The target is a DUF402 domain-containing protein from the Terrabacteria group. Its binding site spans helices, strands and loops, and offers acidic side chains, exposed backbone, hydrophobic patches and a cluster of arginines.

Target sequence: MSEPMLWHASDDPNIEIFYPHRAPTALVDGEFVWAIDDAHVPAYWFPRDCPRATFWVGPNTSEADIAWMNGVTRVHAIEWDWWDRFRAARICLYLMPAGSFELHSADAGYYVSRETVTPLARVEIDDLVRRHAESRVELRIVDELWPLWDRVVASTLEFSGIRLRNARPPATPSSSYALLPR

The starting design is a 93-residue minibinder with three helices and a C-terminal tail.

Starting sequence: GYRPKDVSGFNADELLEEGEEVLEFLDENVRTERNQQIFDYLAGKLEEKAEAYAASRTPAALAEWRFALGRLVKFAEQIIMELLRDADDDDFL

The predicted pose of the binder on its target:
């Protein structure tokens, strides 16, 4: 089988070398350079810090949740507060040498390297609305991400939430969970 | 540390062992009221399905328990990614 095509998404066009970074947590002992595979890189077609809920149909997704997806298999949702920045965004995708990386999360396509990494190429992209559409990913714009996220997590859909700490705080905590079926 | 596992195919003993590990991890690492509410919901579903399996011992109840554990493990992966990728010193978008 071929090696994965791996990307590092950044808004800095001038990166020559990626150095491993230690996360400020006791969860892992080590420093990492992060990459995402080509199949999941659309989750990073966003400006820096943009909170987004990404969710998709998986092998165990119920018929009801497939119906709720209304004919699409993947949705990326952002808040209206980010629409102007999203439309204006220009980002860089750095092609990473796959041999330096290990799979960290198969479901969301994350890979890590413990070594300093020199990228193989750099691709600048814009017009992220068109990019989502061409990849057949629904781009959804909502007032508040957290109520949508709560429904997604309680569903049978696959999910990955990115930068959700930056989303508008919900108006009333936990009310959406009181309403979800058990 | 805790590493999320693919629980497909787990038997009851494996579900119990992984359940204990993921619950301990989330108890130690969930940091916000919102994530605590999500954790409580998913942990409640896991307990419900584990109890249903203990009462019936059917393949269907085992599958429901396995699925509930899979949801909790996926949430644990989300928490790991929030702690690792959303930290201030992460330059990935």
């Amino acid at each position: 089988m071929s090696e994965p095509m791996l990307w590092h998404a950044s808004d800095d066009p001038n990166i020559e070398i990626f150095y491993p970074h230690r996360a400020p947590t006791a969860l892992v002992d080590g420093e990492f350079v992060w990459a995402i595979d080509d199949a999941h890189v659309p989750a990073y077609w966003f400006p820096r810090d943009c909170p987004r809920a990404t969710f998709w149909v998986g092998p165990n997704t119920s018929e009801a949740d497939i119906a709720w997806m209304n004919g699409v298999t993947r949705v990326h949702a952002i808040e209206w507060d980010w629409w102007d920045r999203f439309r204006a965004a220009r980002i860089c995708l750095y092609l990473m040498p796959a041999g330096s990386f290990e799979l960290h999360s198969a479901d969301a396509g994350y890979y890590v390297s413990r070594e300093t990494v020199t990228p193989l190429a750099r691709v600048e992209i814009d017009d992220l609305v068109r990019r989502h559409a061409e990849s057949r990913v629904e781009l959804r714009i909502v007032d508040e991400l957290w109520p949508l996220w709560d429904r997604v997590v309680a569903s049978t859909l696959e999910f990955s939430g990115i930068r959700l700490r930056n989303a508008r705080p919900p108006a009333t905590p936990s009310s959406s969970y009181a309403l979800l079926p058990r | 540390g805790y590493r999320p596992k693919d629980v497909s195919g787990f038997n009851a003993d494996e579900l119990l062992e992984e359940g204990e590990e993921v619950l301990e991890f989330l108890d130690e690492n969930v940091r916000t009221e919102r994530n605590q509410q999500i954790f409580d919901y998913l942990a409640g579903k896991l307990e419900e399905k584990a109890e249903a399996y203990a009462a019936s011992r059917t393949p269907a109840a085992l599958a429901e328990w396995r699925f509930a554990l899979g949801r909790l493990v996926k949430f644990a992966e989300q928490i790991i990614m929030e702690l690792l990728r959303d930290a201030d010193d992460d330059d990935f978008l």

All structures here are predicted, and each binding outcome is computed from them rather than measured. Each round makes one or more substitutions in the running best, which is initially the starting design.

## Round 1

In K74F+L83S+D90Y, binder Lys74 gives up salt bridges to target Asp107 and Glu158. Binder Leu83 rests against target Leu27, while Asp90 in the tail makes little contact. The predicted interaction with the target suffers greatly.

Phe74 lies against the same acidic residues but cannot pair with their charges. Ser83 hydrogen-bonds to the target's Leu27 backbone, and Tyr90 meets its His21. The lost salt bridges are a likely cause, although no substitution is isolated.

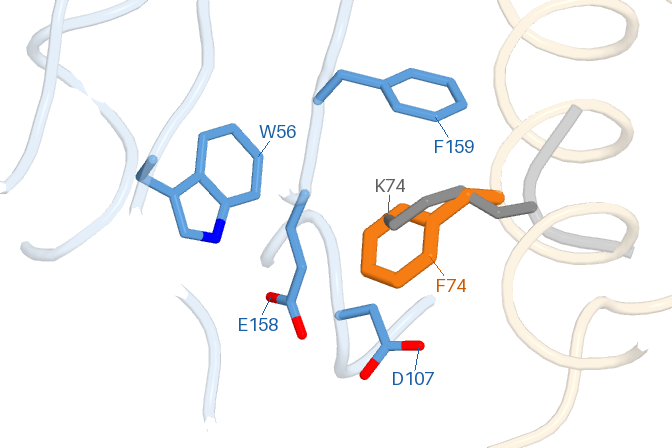
K74F beside target Asp107, Glu158 and Phe159, with the old side chain gray, the new one orange and target residues blue. Throughout, dashed lines are the polar contacts of just the one model drawn; the description keeps to bonds found in a majority of the models.

## Round 2

R34E+K74M+E77L changes three charged binder residues. Arg34 pairs with target Asp150 and lies against Trp146 and Pro170, Lys74 makes its salt bridges, and Glu77 hydrogen-bonds to target Ser105. In this model, the combination appears to leave the binder much worse at binding the target.

No reliable bound structure emerges. Plausibly, Glu34 repels target Asp150 while the two hydrophobic replacements leave polar partners unsatisfied.

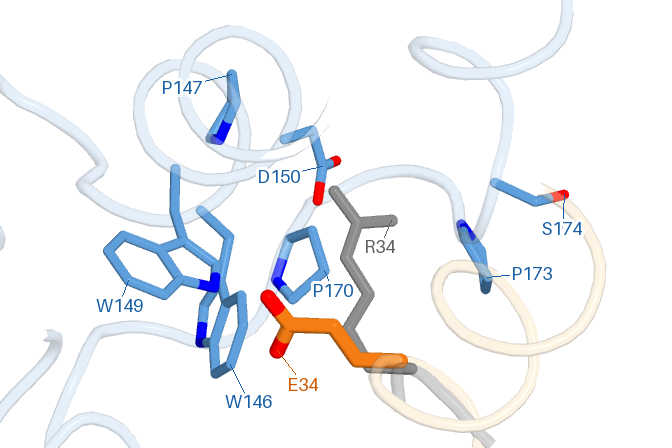
R34E, overlaid on the earlier pose, near target Trp146, Asp150 and Pro170.

## Round 3

R34M+R71K+D86E alters Arg34 again, along with binder Arg71, which hydrogen-bonds to the backbone of target Val153, Ser155 and Leu157. Binder Asp86 pairs with target Arg163 and Arg165. Under these substitutions, the interface is expected to become much weaker.

Met34 keeps the packing against target Trp146 and Pro170 but loses the salt bridge. Lys71 no longer bonds to target Leu157, and Glu86 loses both ionic partners. Even the charge-preserving changes shed contacts, suggesting that side-chain geometry matters as well as charge.

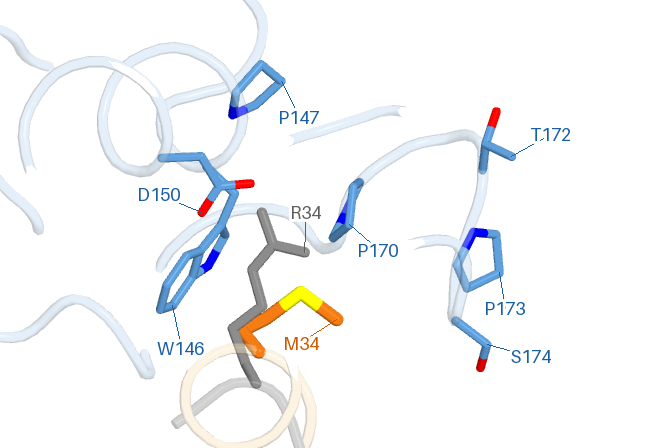
R34M near target Trp146, Asp150 and Pro170.

## Round 4

R34F+K45A+E48K lies entirely in the binder's second helix. Unlike Arg34, with its bridge to target Asp150, Lys45 only grazes the target and Glu48 has no lasting contact. The modelled interaction between the target and this variant suffers severely.

The binder cannot be placed with confidence. Losing Arg34 is the simplest explanation, though the other two substitutions may contribute.

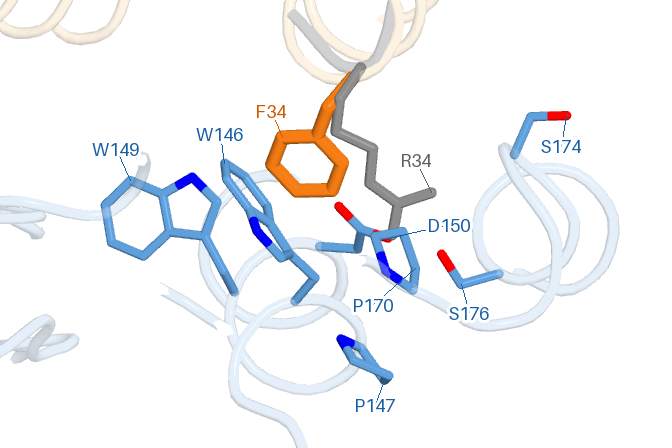
R34F, overlaid on the earlier pose, near target Trp146, Asp150 and Pro170.

## Round 5

Q37M+L42F+R85Y replaces binder Gln37, which contacts target Pro173 and Ser174, and binder Leu42, which skims target Val153. Binder Arg85 bonds through its backbone to target Arg163. In this model, the variant appears worse at binding the target.

All three new side chains find target partners: Met37 reaches Tyr177, Phe42 meets Val153 and Phe159, and Tyr85 hydrogen-bonds to Tyr44. However, binder Asp86 loses its salt bridge to target Arg163, which may outweigh the added packing.

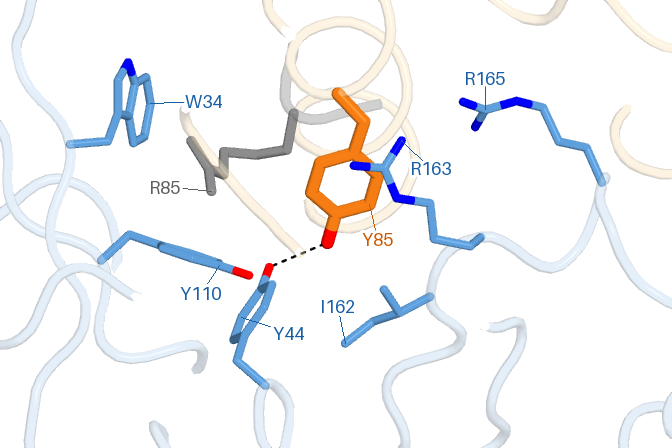
R85Y among target Tyr44, Ile162 and Arg163.

## Round 6

D89Q+D90P+L93K changes the binder's tail. Asp89 and Asp90 make marginal contacts, whereas Leu93 nestles among target Ala9, Ser10, Asp11, Arg48 and Ile91, held also by backbone hydrogen bonds. Under these substitutions, the interface is predicted to become weaker.

Gln89 reaches target Trp34, and Pro90 has no stable partner. Lys93 loses the leucine's hydrogen bonds and sits near the like charge of target Arg48, suggesting that a cation is a poor terminal anchor here.

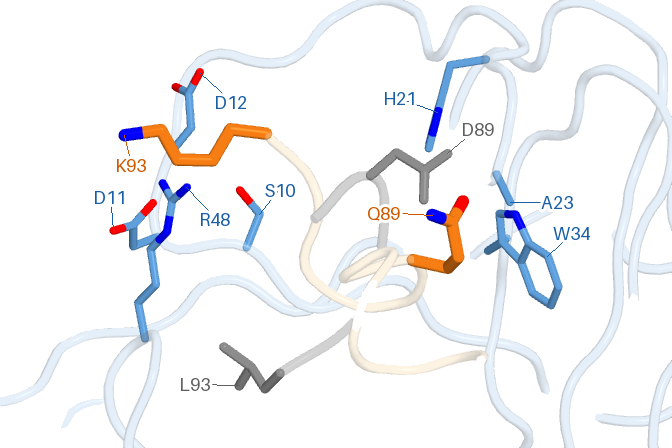
L93K and D89Q near target Asp12, Trp34 and Arg48, with the old binder overlaid on the new pose.

## Round 7

I38Q+R71D+I80E replaces binder Ile38, which contacts target Val153 and Tyr177, together with the backbone-binding Arg71 and the peripheral Ile80. The computed interaction with the target suffers greatly.

The prediction yields no dependable arrangement of the complex. Aspartate is short and cannot donate arginine's hydrogen bonds to backbone carbonyls, making R71D a likely contributor. Losing two isoleucines could also loosen hydrophobic packing.

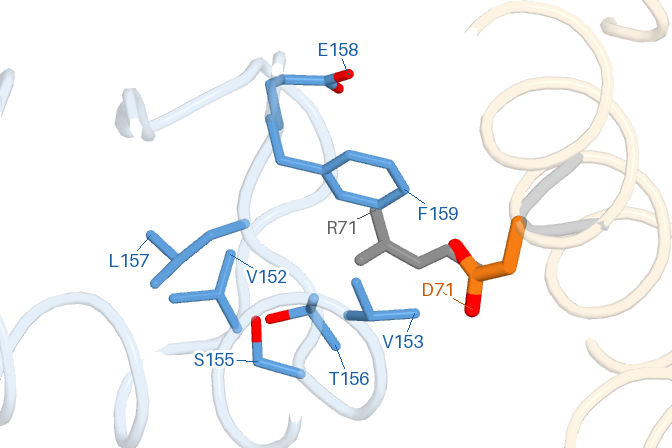
R71D, overlaid on the earlier pose, near target Val153, Ser155 and Leu157.

## Round 8

Q78S shortens binder Gln78, which lies against target Trp149 and hydrogen-bonds to the Gly161 backbone. In this model, Q78S appears to leave the binder worse at binding the target.

Ser78 scarcely reaches target Gly161, and some tail contacts also disappear. Serine is probably too short to supply either the packing or the hydrogen bond.

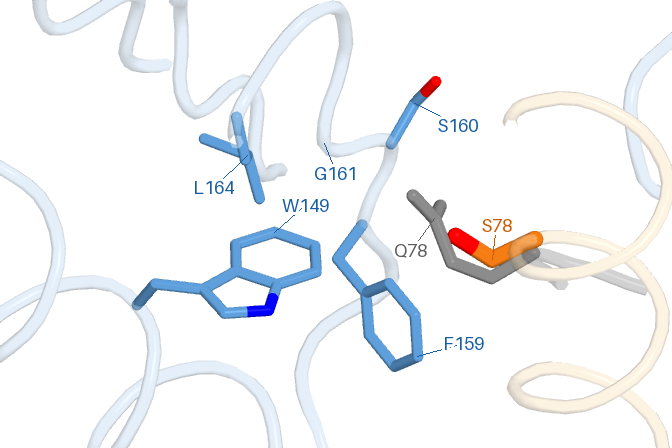
Q78S beside target Trp149 and Gly161.

## Round 9

R85P places proline late in the binder's third helix, where Arg85 makes a backbone hydrogen bond to target Arg163. Under R85P, the interface is expected to become weaker.

Pro85 has no persistent target contact. Binder Gln78 also loses its hold on target Trp149 and Gly161, and binder Asp86 its bridge to target Arg163. Proline may distort the helix and displace these neighbours.

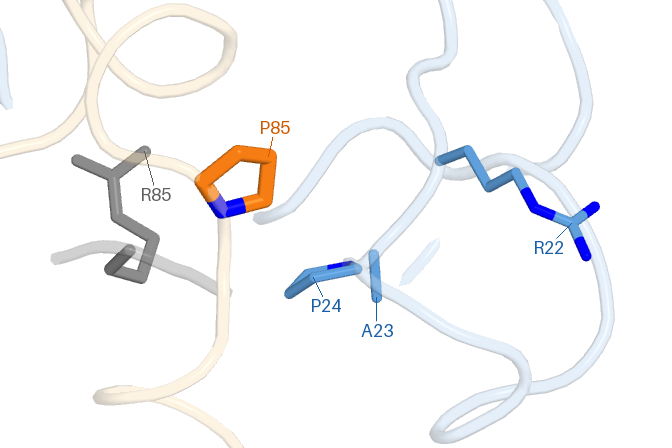
R85P near target Arg22, Ala23 and Pro24, with the old binder overlaid on the new pose.

## Round 10

D91N neutralizes binder Asp91, whose backbone hydrogen-bonds to target Arg48. The predicted interaction between the target and the D91N variant benefits, and this variant becomes the running best.

Asn91 touches and hydrogen-bonds to target His21, while binder Asp89 takes over the backbone bond to target Arg48. The neutral amide may let the acidic tail settle more favorably, even though binder Asp86 loses a salt bridge.

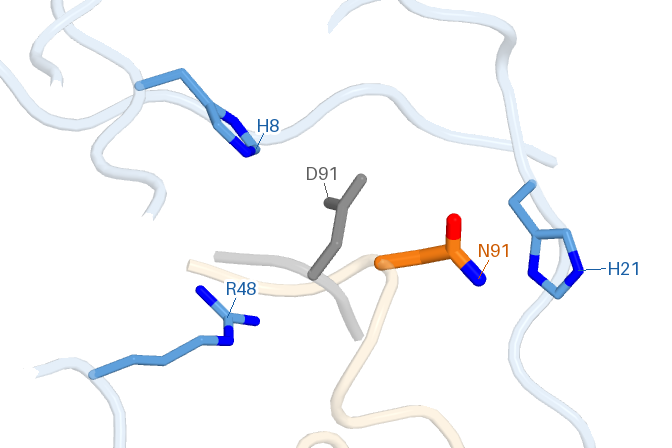
D91N among target His8, His21 and Arg48.

## Round 11

I38L+L83N+D90G changes three separate patches. Binder Ile38 contacts target Val153 and Tyr177, Leu83 rests on target Leu27, and Asp90 grazes target Arg48. In this model, the combination appears to leave the binder better at binding the target, and it is carried forward with D91N.

Leu38 lies against target Asp150 and Val153. Asn83 hydrogen-bonds to the backbone of target Thr25 and Leu27, and the Gly90 backbone bonds to target Arg48. Binder Glu82 also engages the backbone of target Arg163 and Leu164, although Asn91 loses its bond to target His21. The new hydrogen bonds plausibly explain the gain, but no single substitution can be credited.

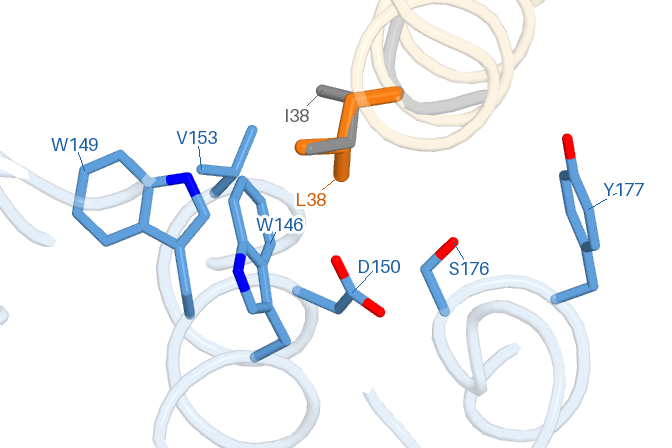
I38L beside target Asp150, Val153 and Tyr177.

## Round 12

N29F enlarges binder Asn29, a first-helix residue now touching target Leu27. Under N29F, the interface is predicted to become weaker.

Phe29 still touches that leucine, so the local contact does not explain the result. Binder Glu82 loses its hydrogen bonds and packing, which suggests an indirect cost from a shifted fit.

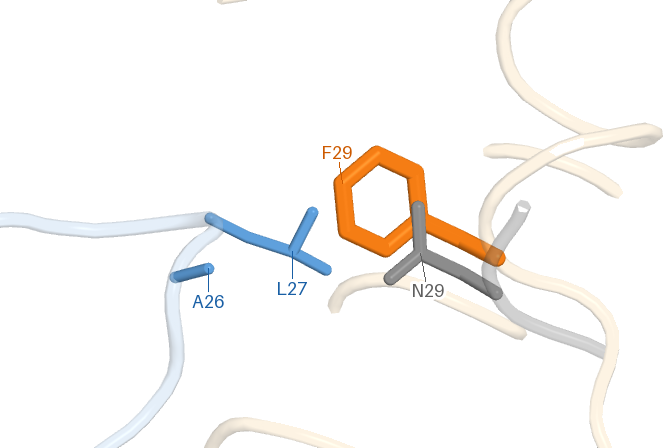
N29F beside target Ala26 and Leu27.

## Round 13

E82K+N83F+L84M replaces binder Glu82 and Asn83, both bonded to target backbone, and Leu84, which rests on target Trp34. The modelled interaction with the target suffers greatly.

Lys82 finds no stable partner, Phe83 touches target Thr25 and Leu27 without hydrogen bonds, and Met84 contacts target Val28 and Trp34. Losing both sets of backbone bonds is the likely cost, perhaps compounded by a positive charge near the target's arginines.

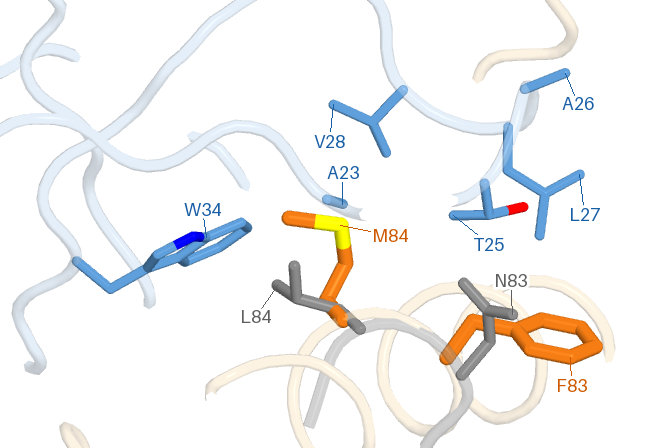
L84M and N83F among target Thr25, Leu27, Val28 and Trp34.

## Round 14

R3Q changes binder Arg3, an N-terminal loop residue that only brushes target His104. In this model, R3Q appears to leave the binder no better or worse at binding the target, and it is not retained.

Gln3 has no lasting contact, consistent with a position that contributes little to the interface.

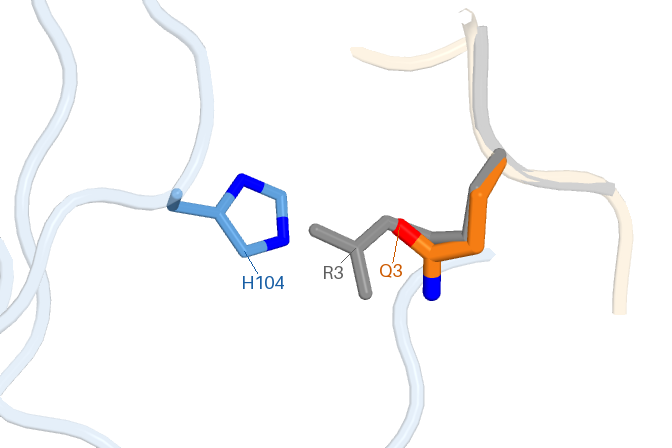
R3Q near target His104.

## Round 15

F25V shrinks binder Phe25, which leans on target Leu27 from the first helix. Under F25V, the interface is expected to become weaker.

Val25 no longer makes that contact, and binder Glu82 again loses its bonds. The ring's reach probably helps hold the binder against this target loop.

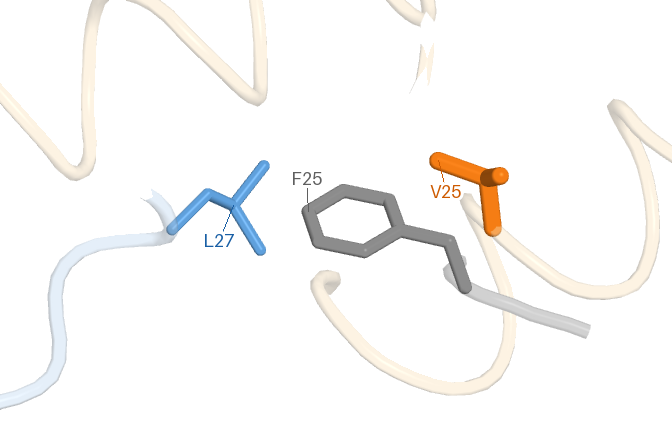
F25V near target Leu27.

## Round 16

Q78L removes the amide of binder Gln78, which contacts target Trp149 and bonds to the Gly161 backbone. The predicted interaction between the target and the Q78L variant suffers severely.

Leu78 fits against target Trp149, Phe159 and Gly161 but forms no hydrogen bond, and binder Arg85 also loses its bond to that glycine. Together with Q78S, this suggests that the position needs both reach and a polar tip.

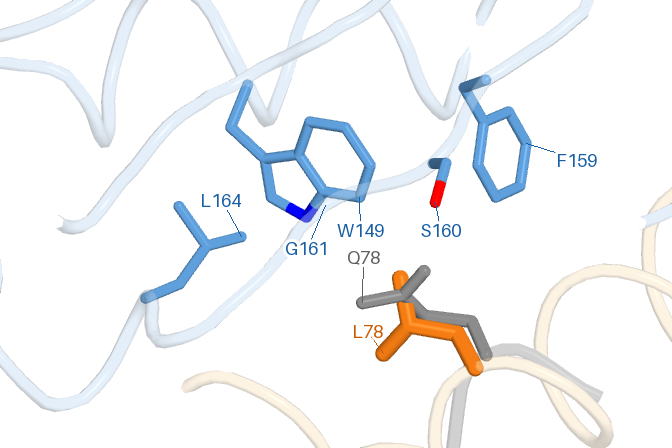
Q78L among target Trp149, Phe159 and Gly161.

## Round 17

D40W+K74F+E82Y introduces three aromatic residues. Binder Asp40 has no regular partner, Lys74 pairs with target Asp107 and Glu158, and Glu82 bonds to the backbone of target Arg163 and Leu164. In this model, the variant appears much worse at binding the target.

Its placement is too uncertain to assign contacts. Removing two polar anchors is the likely reason, in keeping with rounds 1 and 13.

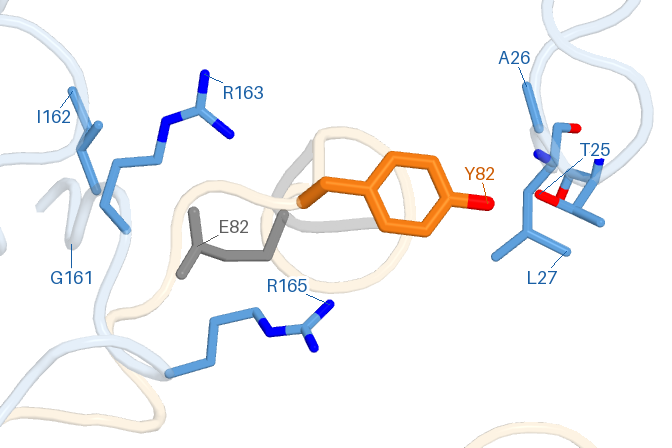
E82Y, overlaid on the earlier pose, near target Ile162, Arg163 and Arg165.

## What the predictions favor

The overall best design carries I38L+L83N+D90G+D91N. Its interface is modelled with confidence, and it is predicted to bind far better than the starting design.

Final sequence: GYRPKDVSGFNADELLEEGEEVLEFLDENVRTERNQQLFDYLAGKLEEKAEAYAASRTPAALAEWRFALGRLVKFAEQIIMENLRDADDGNFL

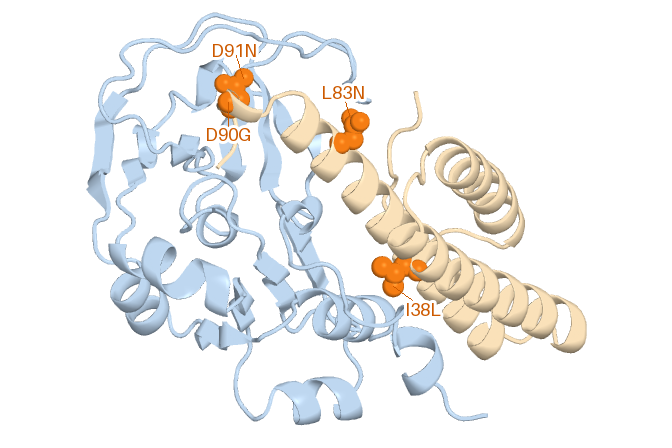
The final complex, with the target pale blue, the binder pale orange and side chains that differ from the start as orange spheres.

The predictions favor a binder whose polar side chains reach the target's exposed backbone. The clearest case is binder Gln78 at target Gly161, where neither serine nor leucine serves as well. Binder Arg71 similarly engages the target stretch from Val152 to Leu157, Glu82 engages target Arg163 and Leu164, and Asn83 engages target Thr25 and Leu27. Matched charges surround these bonds: binder Arg34 with target Asp150, Lys74 with target Asp107 and Glu158, and Asp86 with target Arg163 and Arg165. Apart from Gln78, these positions are changed only in combinations, so their individual importance is inferred.

Hydrophobic residues are favored at particular spots on the binder: a large Phe25 against target Leu27, an aliphatic residue at position 38 against target Val153, and Leu93 at the terminus. The preferred tail is less acidic, with Asn91 and, less certainly, Gly90. The predictions disfavor proline at binder position 85, phenylalanine at 29, probably a positive charge at 93 and, most consistently, trading a hydrogen bond or salt bridge for hydrophobic bulk.